Sequence changes in a nanobody against a SnoaL-like domain protein

The starting design was a nanobody (VHH) modelled against a SnoaL-like domain-containing protein from Bacteroidota. It sat on a mostly helical surface, with CDR2 on one helix and CDR3 reaching from there to the helix near the target's C-terminus. All structures and outcomes here were computed rather than measured, with each change judged by how a structure predictor rated the interface.

Target sequence: MKKLVLLSFAALLIMACQQKDTRYTQNSSEIDVVKKHIENYNTKNYDTSIMADTCKSYFNTKNKPILRKDIIAYHKANDANYTKRGFLSEDQEFEMVVTDNGETWVNAWLDWRATLKESGKVVDMPIHLTYRFIDGKIVREVGFWDPTEIVLALQEIEAQRNITVE

Starting nanobody: QVQLVESGGGVVQPGRSLRLSCAASGFTESLAVMGWYRQAPGKQRELVASISPSGSYTNYADSVKGRFTISRDNSKNTMYLQMNSLKPEDTAVYYCAKILLLGPVEIALYWGQGTQVTVSS

The two are predicted to dock like this:
Amino acid sequence: MKKLVLLSFAALLIMACQQKDTRYTQNSSEIDVVKKHIENYNTKNYDTSIMADTCKSYFNTKNKPILRKDIIAYHKANDANYTKRGFLSEDQEFEMVVTDNGETWVNAWLDWRATLKESGKVVDMPIHLTYRFIDGKIVREVGFWDPTEIVLALQEIEAQRNITVE
Amino acid sequence: QVQLVESGGGVVQPGRSLRLSCAASGFTESLAVMGWYRQAPGKQRELVASISPSGSYTNYADSVKGRFTISRDNSKNTMYLQMNSLKPEDTAVYYCAKILLLGPVEIALYWGQGTQVTVSS
Repeated sequence: MKKLVLLSFAALLIMACQQKDTRYTQNSSEIDVVKKHIENYNTKNYDTSIMADTCKSYFNTKNKPILRKDIIAYHKANDANYTKRGFLSEDQEFEMVVTDNGETWVNAWLDWRATLKESGKVVDMPIHLTYRFIDGKIVREVGFWDPTEIVLALQEIEAQRNITVE
Repeated sequence: QVQLVESGGGVVQPGRSLRLSCAASGFTESLAVMGWYRQAPGKQRELVASISPSGSYTNYADSVKGRFTISRDNSKNTMYLQMNSLKPEDTAVYYCAKILLLGPVEIALYWGQGTQVTVSS
């Protein structure tokens, strides 16, 4: 009786110690979708088929999302300011997590580089992107980065175009 | 080259309506965020309303909410501002603009010539 209880308790402890953390990985089909999405951005081959119809994109904002039907127009409007732009192939980092509420998220840390059309200035900035998945589709895209250098450059152009001649 | 041409301004009495139009050309299929700005005498230019490329999101200045409605017809490359219940403080030159969104920052890269709206008795 006591030996069977001890063996059962030891088996439970071994199983608990060997429990794999199934809520974190650096290798998944969802990560592969994000890598392809980034490659498609770099080549301007905008493909929204990986996005759910309800997908919302939040770029440096909490409350002004870009809808799936507006996302291509958004990227093309930004592309018009650059002679070239894209995510560098070096130092890309990806992970997938499952939250306590069962939400699947892919996180990406990327380096972005662009050349401004008007000035020829080269801008480098790190970008953090995160993607929520449901059934293999992106349902939410979130991006955070320091936009200061790009904002200041484009505001200078805005100011020059808005000068009123009396 | 982007060109924006406003029309529909005029002189009206308080409580009346006007509809402004903005004809856009020089950008291909690129449906941009568009907006209406106004500048009253001696004041800085202020955003009145903005509209997303598809028309699915709109934003309004507090001073015009419930009175003004922004809309667009992408088949005609035209944006509209319906201005109801006009007040003397709505007197300004109204400009349409193409707006670049950089997160919470709105940058107006292209402007029209403006159309005068005067509300007086």

Residues are numbered sequentially along each chain, not by an antibody scheme. In CDR2, Ser54 and Ser56 hydrogen-bonded to target Asp70, and Pro53 rested on target Asp70 and Ala73. Glu29 of CDR1 formed a salt bridge with target Lys76. In CDR3, Leu100 lay against target Ala77 and Asn78, Pro104 against target Asn60, and Leu102 against the target's hydrophobic patch of Ile150, Val151 and Leu154. Binder residues Ile107 to Trp111 followed that helix from target Leu154 to Asn162. This design was the first baseline, and a variant replaced the baseline only by ranking better.

1. S54L and Y110T together ranked far worse than the baseline. Ser54 had bonded to target Asp70 through both side chain and backbone, and Tyr110 had leaned on target Arg161. The variant could not be placed reliably on the target, and the damage could not be assigned to either change.

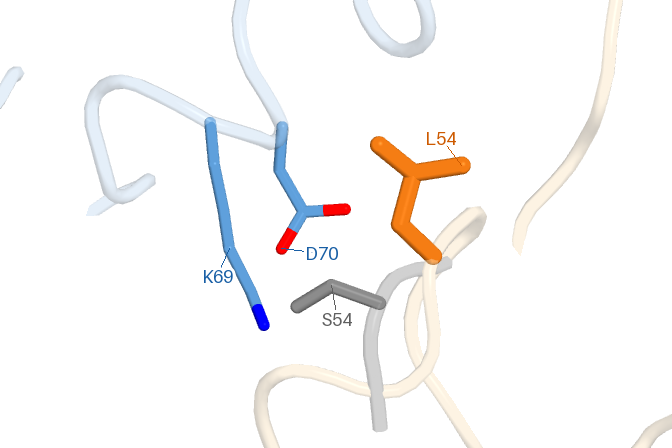
S54L beside target Lys69 and Asp70, with the old side chain in gray, the new one in orange and target residues in blue. In every panel, a dashed line is a polar contact in that particular model; some don't hold up in repeat predictions, and the text doesn't count them.

2. P104A was predicted to bind much more tightly and became the baseline. Pro104 had only rested against target Asn60, whereas alanine kept that contact, added target Thr61 and formed a backbone-to-backbone hydrogen bond with target Phe59. Proline lacks an amide hydrogen and restricts the backbone, so replacing it probably let CDR3 pair with the target strand. Nearby, binder Leu101 gained contacts with target Ile66 and Asn78, and binder Gly103 bonded to target Tyr74. These gains apparently outweighed the contacts that binder Ile107 and Ala108 lost around target Gln155 and Glu158.

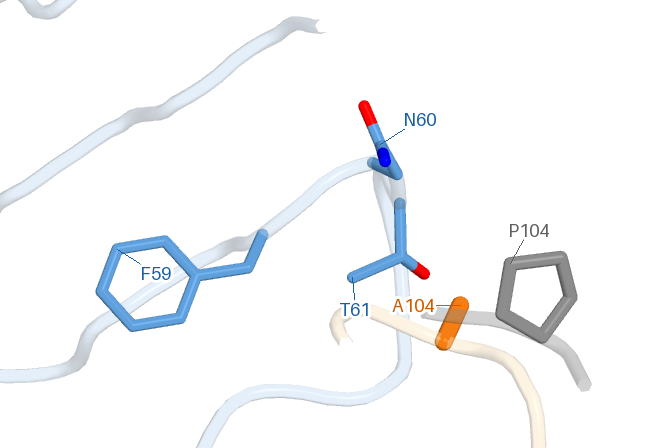
P104A with target Phe59, Asn60 and Thr61.

3. The pair Y57S and L101I ranked worse and was dropped. Leu101 had nestled against target Ile66 and Tyr74, with its backbone bonded to target Asn78, but isoleucine only grazed Tyr74 and Asn78. The bond from binder Gly103 to target Tyr74 also disappeared. Binder position 57 made little contact as either residue, which suggested position 101 as the cause, although this step did not separate the two.

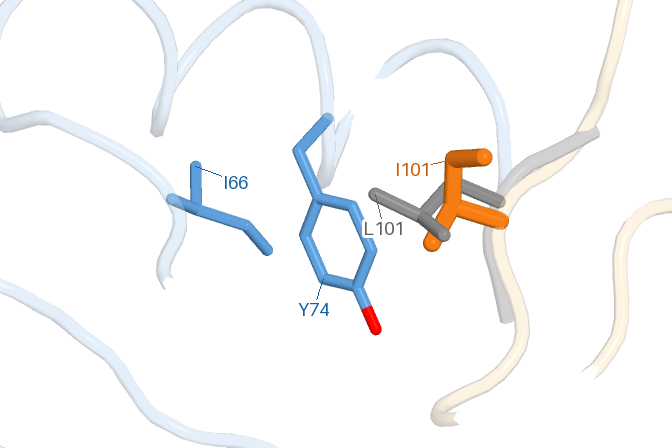
L101I with target Ile66 and Tyr74.

4. L101D was predicted to be severely damaging. Aspartate gave up leucine's contacts with target Ile66 and Tyr74 for a salt bridge with target Lys64. Its CDR3 neighbours changed partners too: Gly103 bonded to target Lys64 instead of Tyr74, and Ala104 to target Asn60 instead of Phe59. The new polar contacts seemed a poor exchange for a hydrophobic anchor.

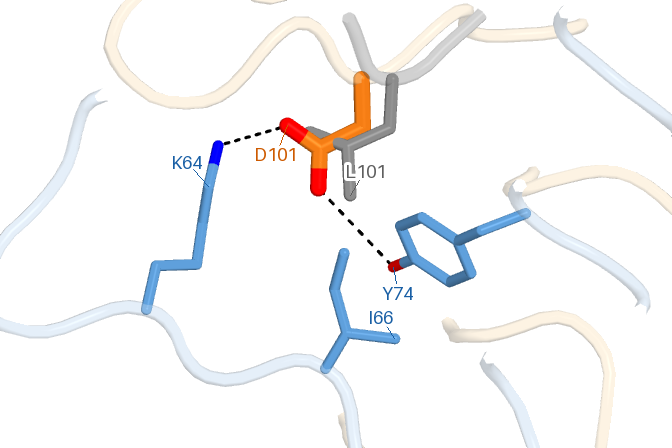
L101D among target Lys64, Ile66 and Tyr74.

5. S56G ranked better and was carried forward with P104A. Serine had touched target Lys69 and hydrogen-bonded to target Asp70, while glycine only brushed target Leu67 and Lys69. The adjacent binder Tyr57, however, settled against target Pro65 and Leu67. Glycine's flexibility may have let CDR2 seat itself better, at the price of a dispensable hydrogen bond.

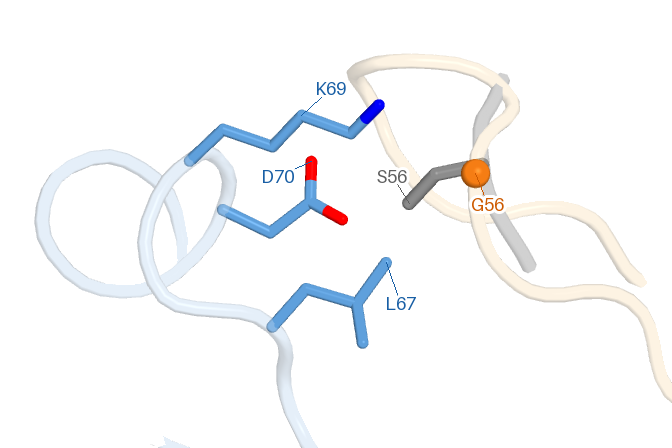
S56G near target Leu67, Lys69 and Asp70.

6. With P53H and A104S, the nanobody was predicted to bind far more weakly. His53 kept no consistent contact where proline had met target Asp70 and Ala73. Ser104 bonded to the backbone of target Lys64 in place of alanine's pairing with target Phe59. The binder moved on the target, and its Tyr57 left target Pro65 and Leu67. Either change could have been responsible.

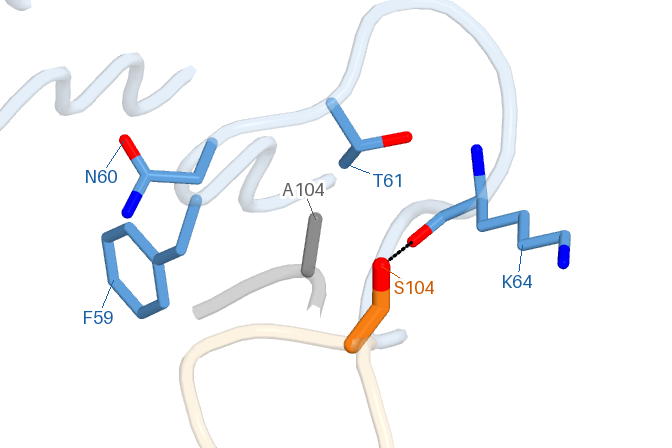
A104S with target Phe59, Asn60, Thr61 and Lys64.

7. A108E was expected to hurt badly. Ala108 had made only glancing contact with target Glu158, and the variant yielded no dependable complex. A longer, negatively charged side chain may have been crowded or repelled beside that glutamate, but there were no new contacts to confirm this.

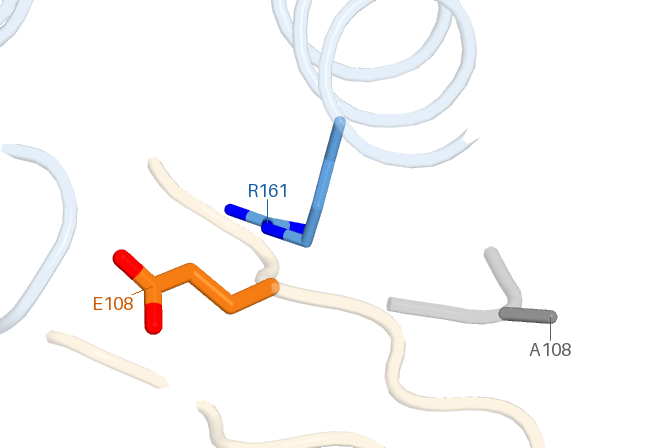
A108E, superimposed on the earlier design's pose, near target Arg161.

8. S54R ranked far below the baseline. Serine had fitted against target Lys69 while hydrogen-bonding to target Asp70, and with arginine the binding position became uncertain. Although arginine can pair with aspartate, it was probably too long for this close approach.

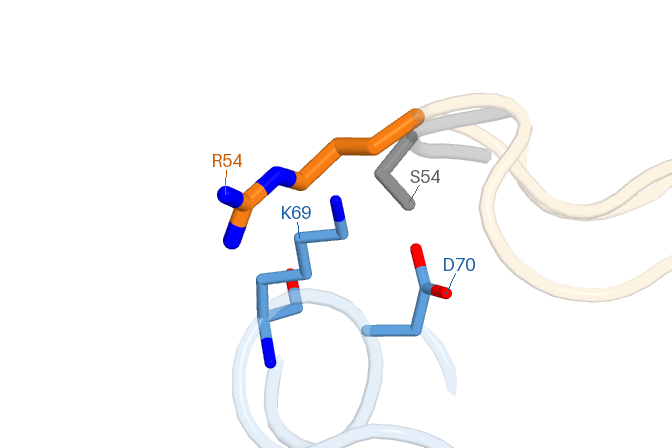
S54R, overlaid on the earlier design's pose, with target Lys69 and Asp70.

9. S54Q was predicted to weaken binding greatly. Glutamine held none of serine's contacts with target Lys69 and Asp70, and the nanobody was displaced, bringing its Leu100 against target Leu154. Since a neutral polar residue ranked poorly, as had arginine and the earlier leucine-containing pair, size seemed the likeliest constraint at binder position 54.

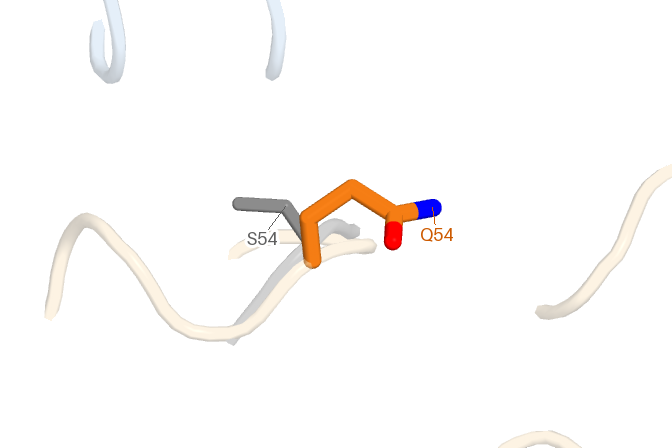
S54Q, with the old binder superimposed on the new pose.

10. L101I, this time alone, ranked far worse. Isoleucine again lost target Ile66 and only skimmed target Tyr74 and Asn78. The backbone bonds from binder Gly103 and Ala104 to target Tyr74 and Phe59 went too. Isoleucine is as large as leucine but branches nearer the backbone, so shape appeared to matter as well as hydrophobicity.

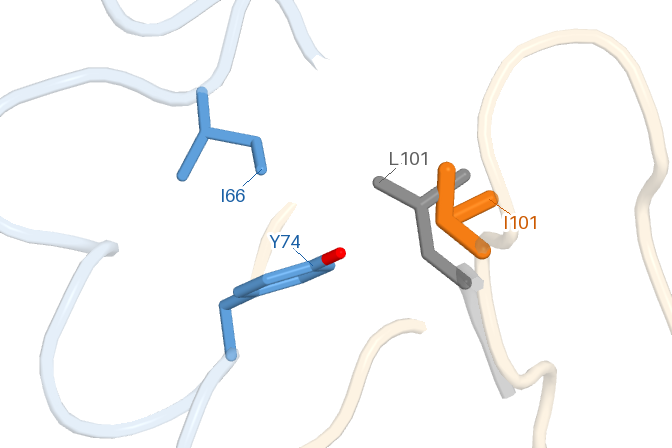
L101I beside target Ile66 and Tyr74.

11. I107T was predicted to be highly damaging. Ile107 had lain against target Leu154, and no trustworthy arrangement emerged for the variant. Threonine keeps the branching but is smaller and polar, so it probably covered this hydrophobic part of the helix poorly.

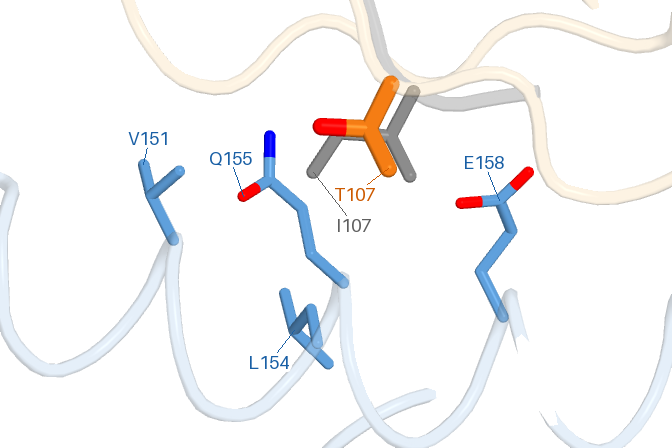
I107T with target Val151, Leu154, Gln155 and Glu158.

12. For L101F, the prediction was much weaker binding. Phenylalanine still reached target Ile66 and Tyr74 and added Lys64, but its backbone bond switched from target Asn78 to Tyr74. Binder Leu100, Leu102 and Ile107 lost contact with target Ala77, Val151 and Leu154, respectively. The larger ring seemed to fit only at the expense of the rest of CDR3.

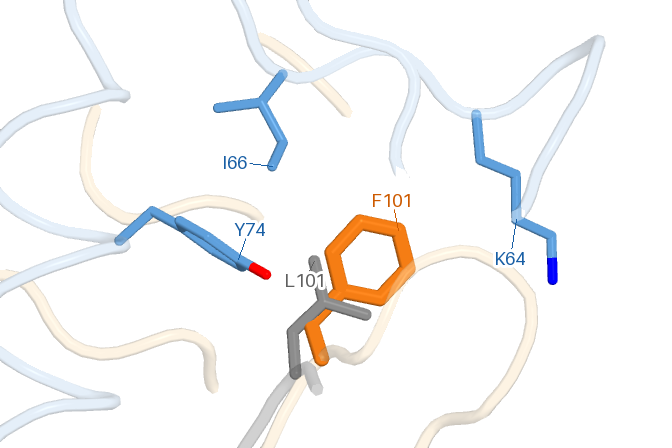
L101F among target Lys64, Ile66 and Tyr74.

13. G103I ranked much worse than the baseline. The glycine backbone had hydrogen-bonded to target Tyr74, and the isoleucine variant had no well-defined place on the target. This part of CDR3 may have lacked room for a side chain, or needed a backbone shape that isoleucine adopts poorly.

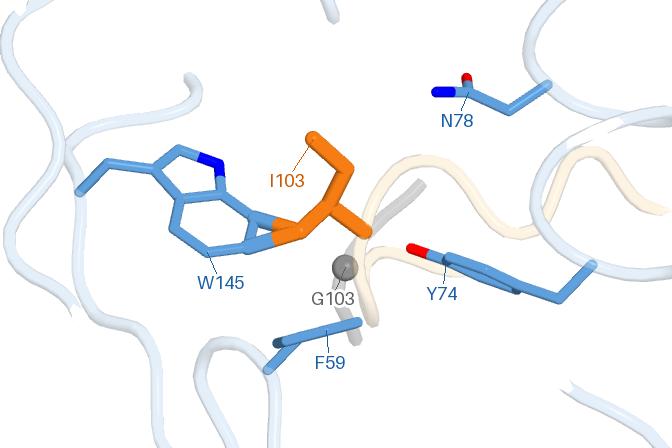
G103I, overlaid on the earlier design's pose, with target Phe59, Tyr74, Asn78 and Trp145.

14. Combining S52K with P53H was expected to hurt severely. Ser52 had hydrogen-bonded to target Asp70, and Pro53 had sat against target Asp70 and Ala73. The variant's modelled complex was too uncertain to read. Added bulk near Asp70 was a plausible cause, though neither change was tested alone.

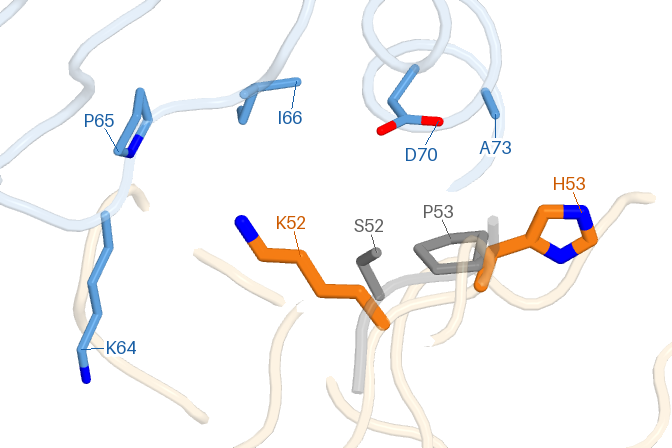
S52K and P53H with target Lys64, Pro65, Ile66, Asp70 and Ala73.

15. E29F with Y57T was predicted to be advantageous, and both were kept. In the baseline, Glu29 no longer held its original salt bridge to target Lys76, and phenylalanine found no lasting partner either. Tyr57 had covered target Lys64, Pro65 and Leu67, whereas threonine only brushed target Pro65, Leu67 and Asp70. Binder Leu31 gained contact with target Lys76, while binder Leu102 lost target Val151. These contacts did not explain the improvement, and neither change could be credited alone.

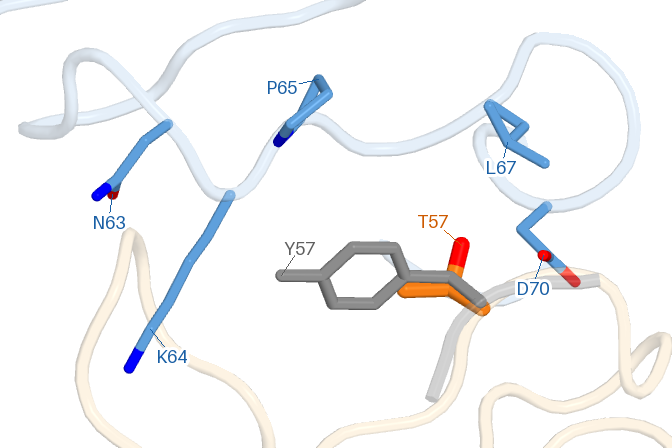
Y57T near target Asn63, Lys64, Pro65, Leu67 and Asp70.

The best design overall carried E29F, S56G, Y57T and P104A. It ranked far better than the start, and its interface was predicted with confidence.

Final nanobody: QVQLVESGGGVVQPGRSLRLSCAASGFTFSLAVMGWYRQAPGKQRELVASISPSGGTTNYADSVKGRFTISRDNSKNTMYLQMNSLKPEDTAVYYCAKILLLGAVEIALYWGQGTQVTVSS

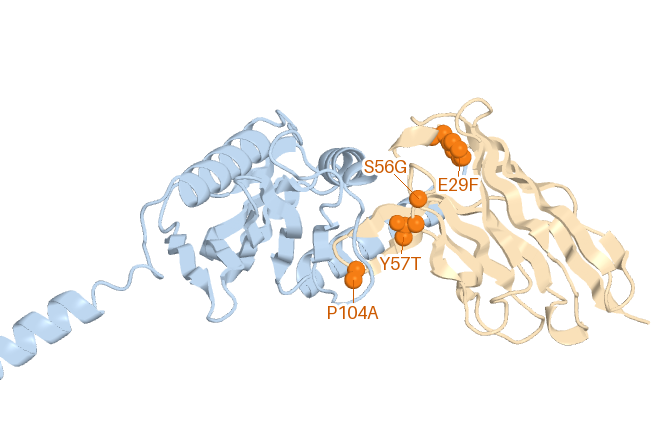
The final complex, with the target in pale blue, the binder in pale orange and side chains that differ from the start as orange spheres.

Against this target, the predictions favored a CDR3 that combined backbone hydrogen bonds with well-fitted aliphatic side chains. Alanine at binder position 104 allowed pairing with target Phe59, and glycine at 103 bonded to target Tyr74. Leucine at 101 suited target Ile66 and Tyr74 better than isoleucine, phenylalanine or aspartate did. Binder Leu102, Val105 and Ile107 covered the target's Ile150, Val151 and Leu154 patch, while binder Leu109 and Tyr110 extended the interface to target Glu158 and Arg161.

In CDR2, the predictions favored small residues around target Asp70: hydrogen-bonding serines at 52 and 54, proline between them and glycine at 56. Among these, only positions 54 and 56 were tested singly. The changes to avoid in the binder, as modelled, were added bulk in this part of CDR2 or at 103, proline at 104, an acidic residue at 101 or 108, and a smaller polar residue at 107.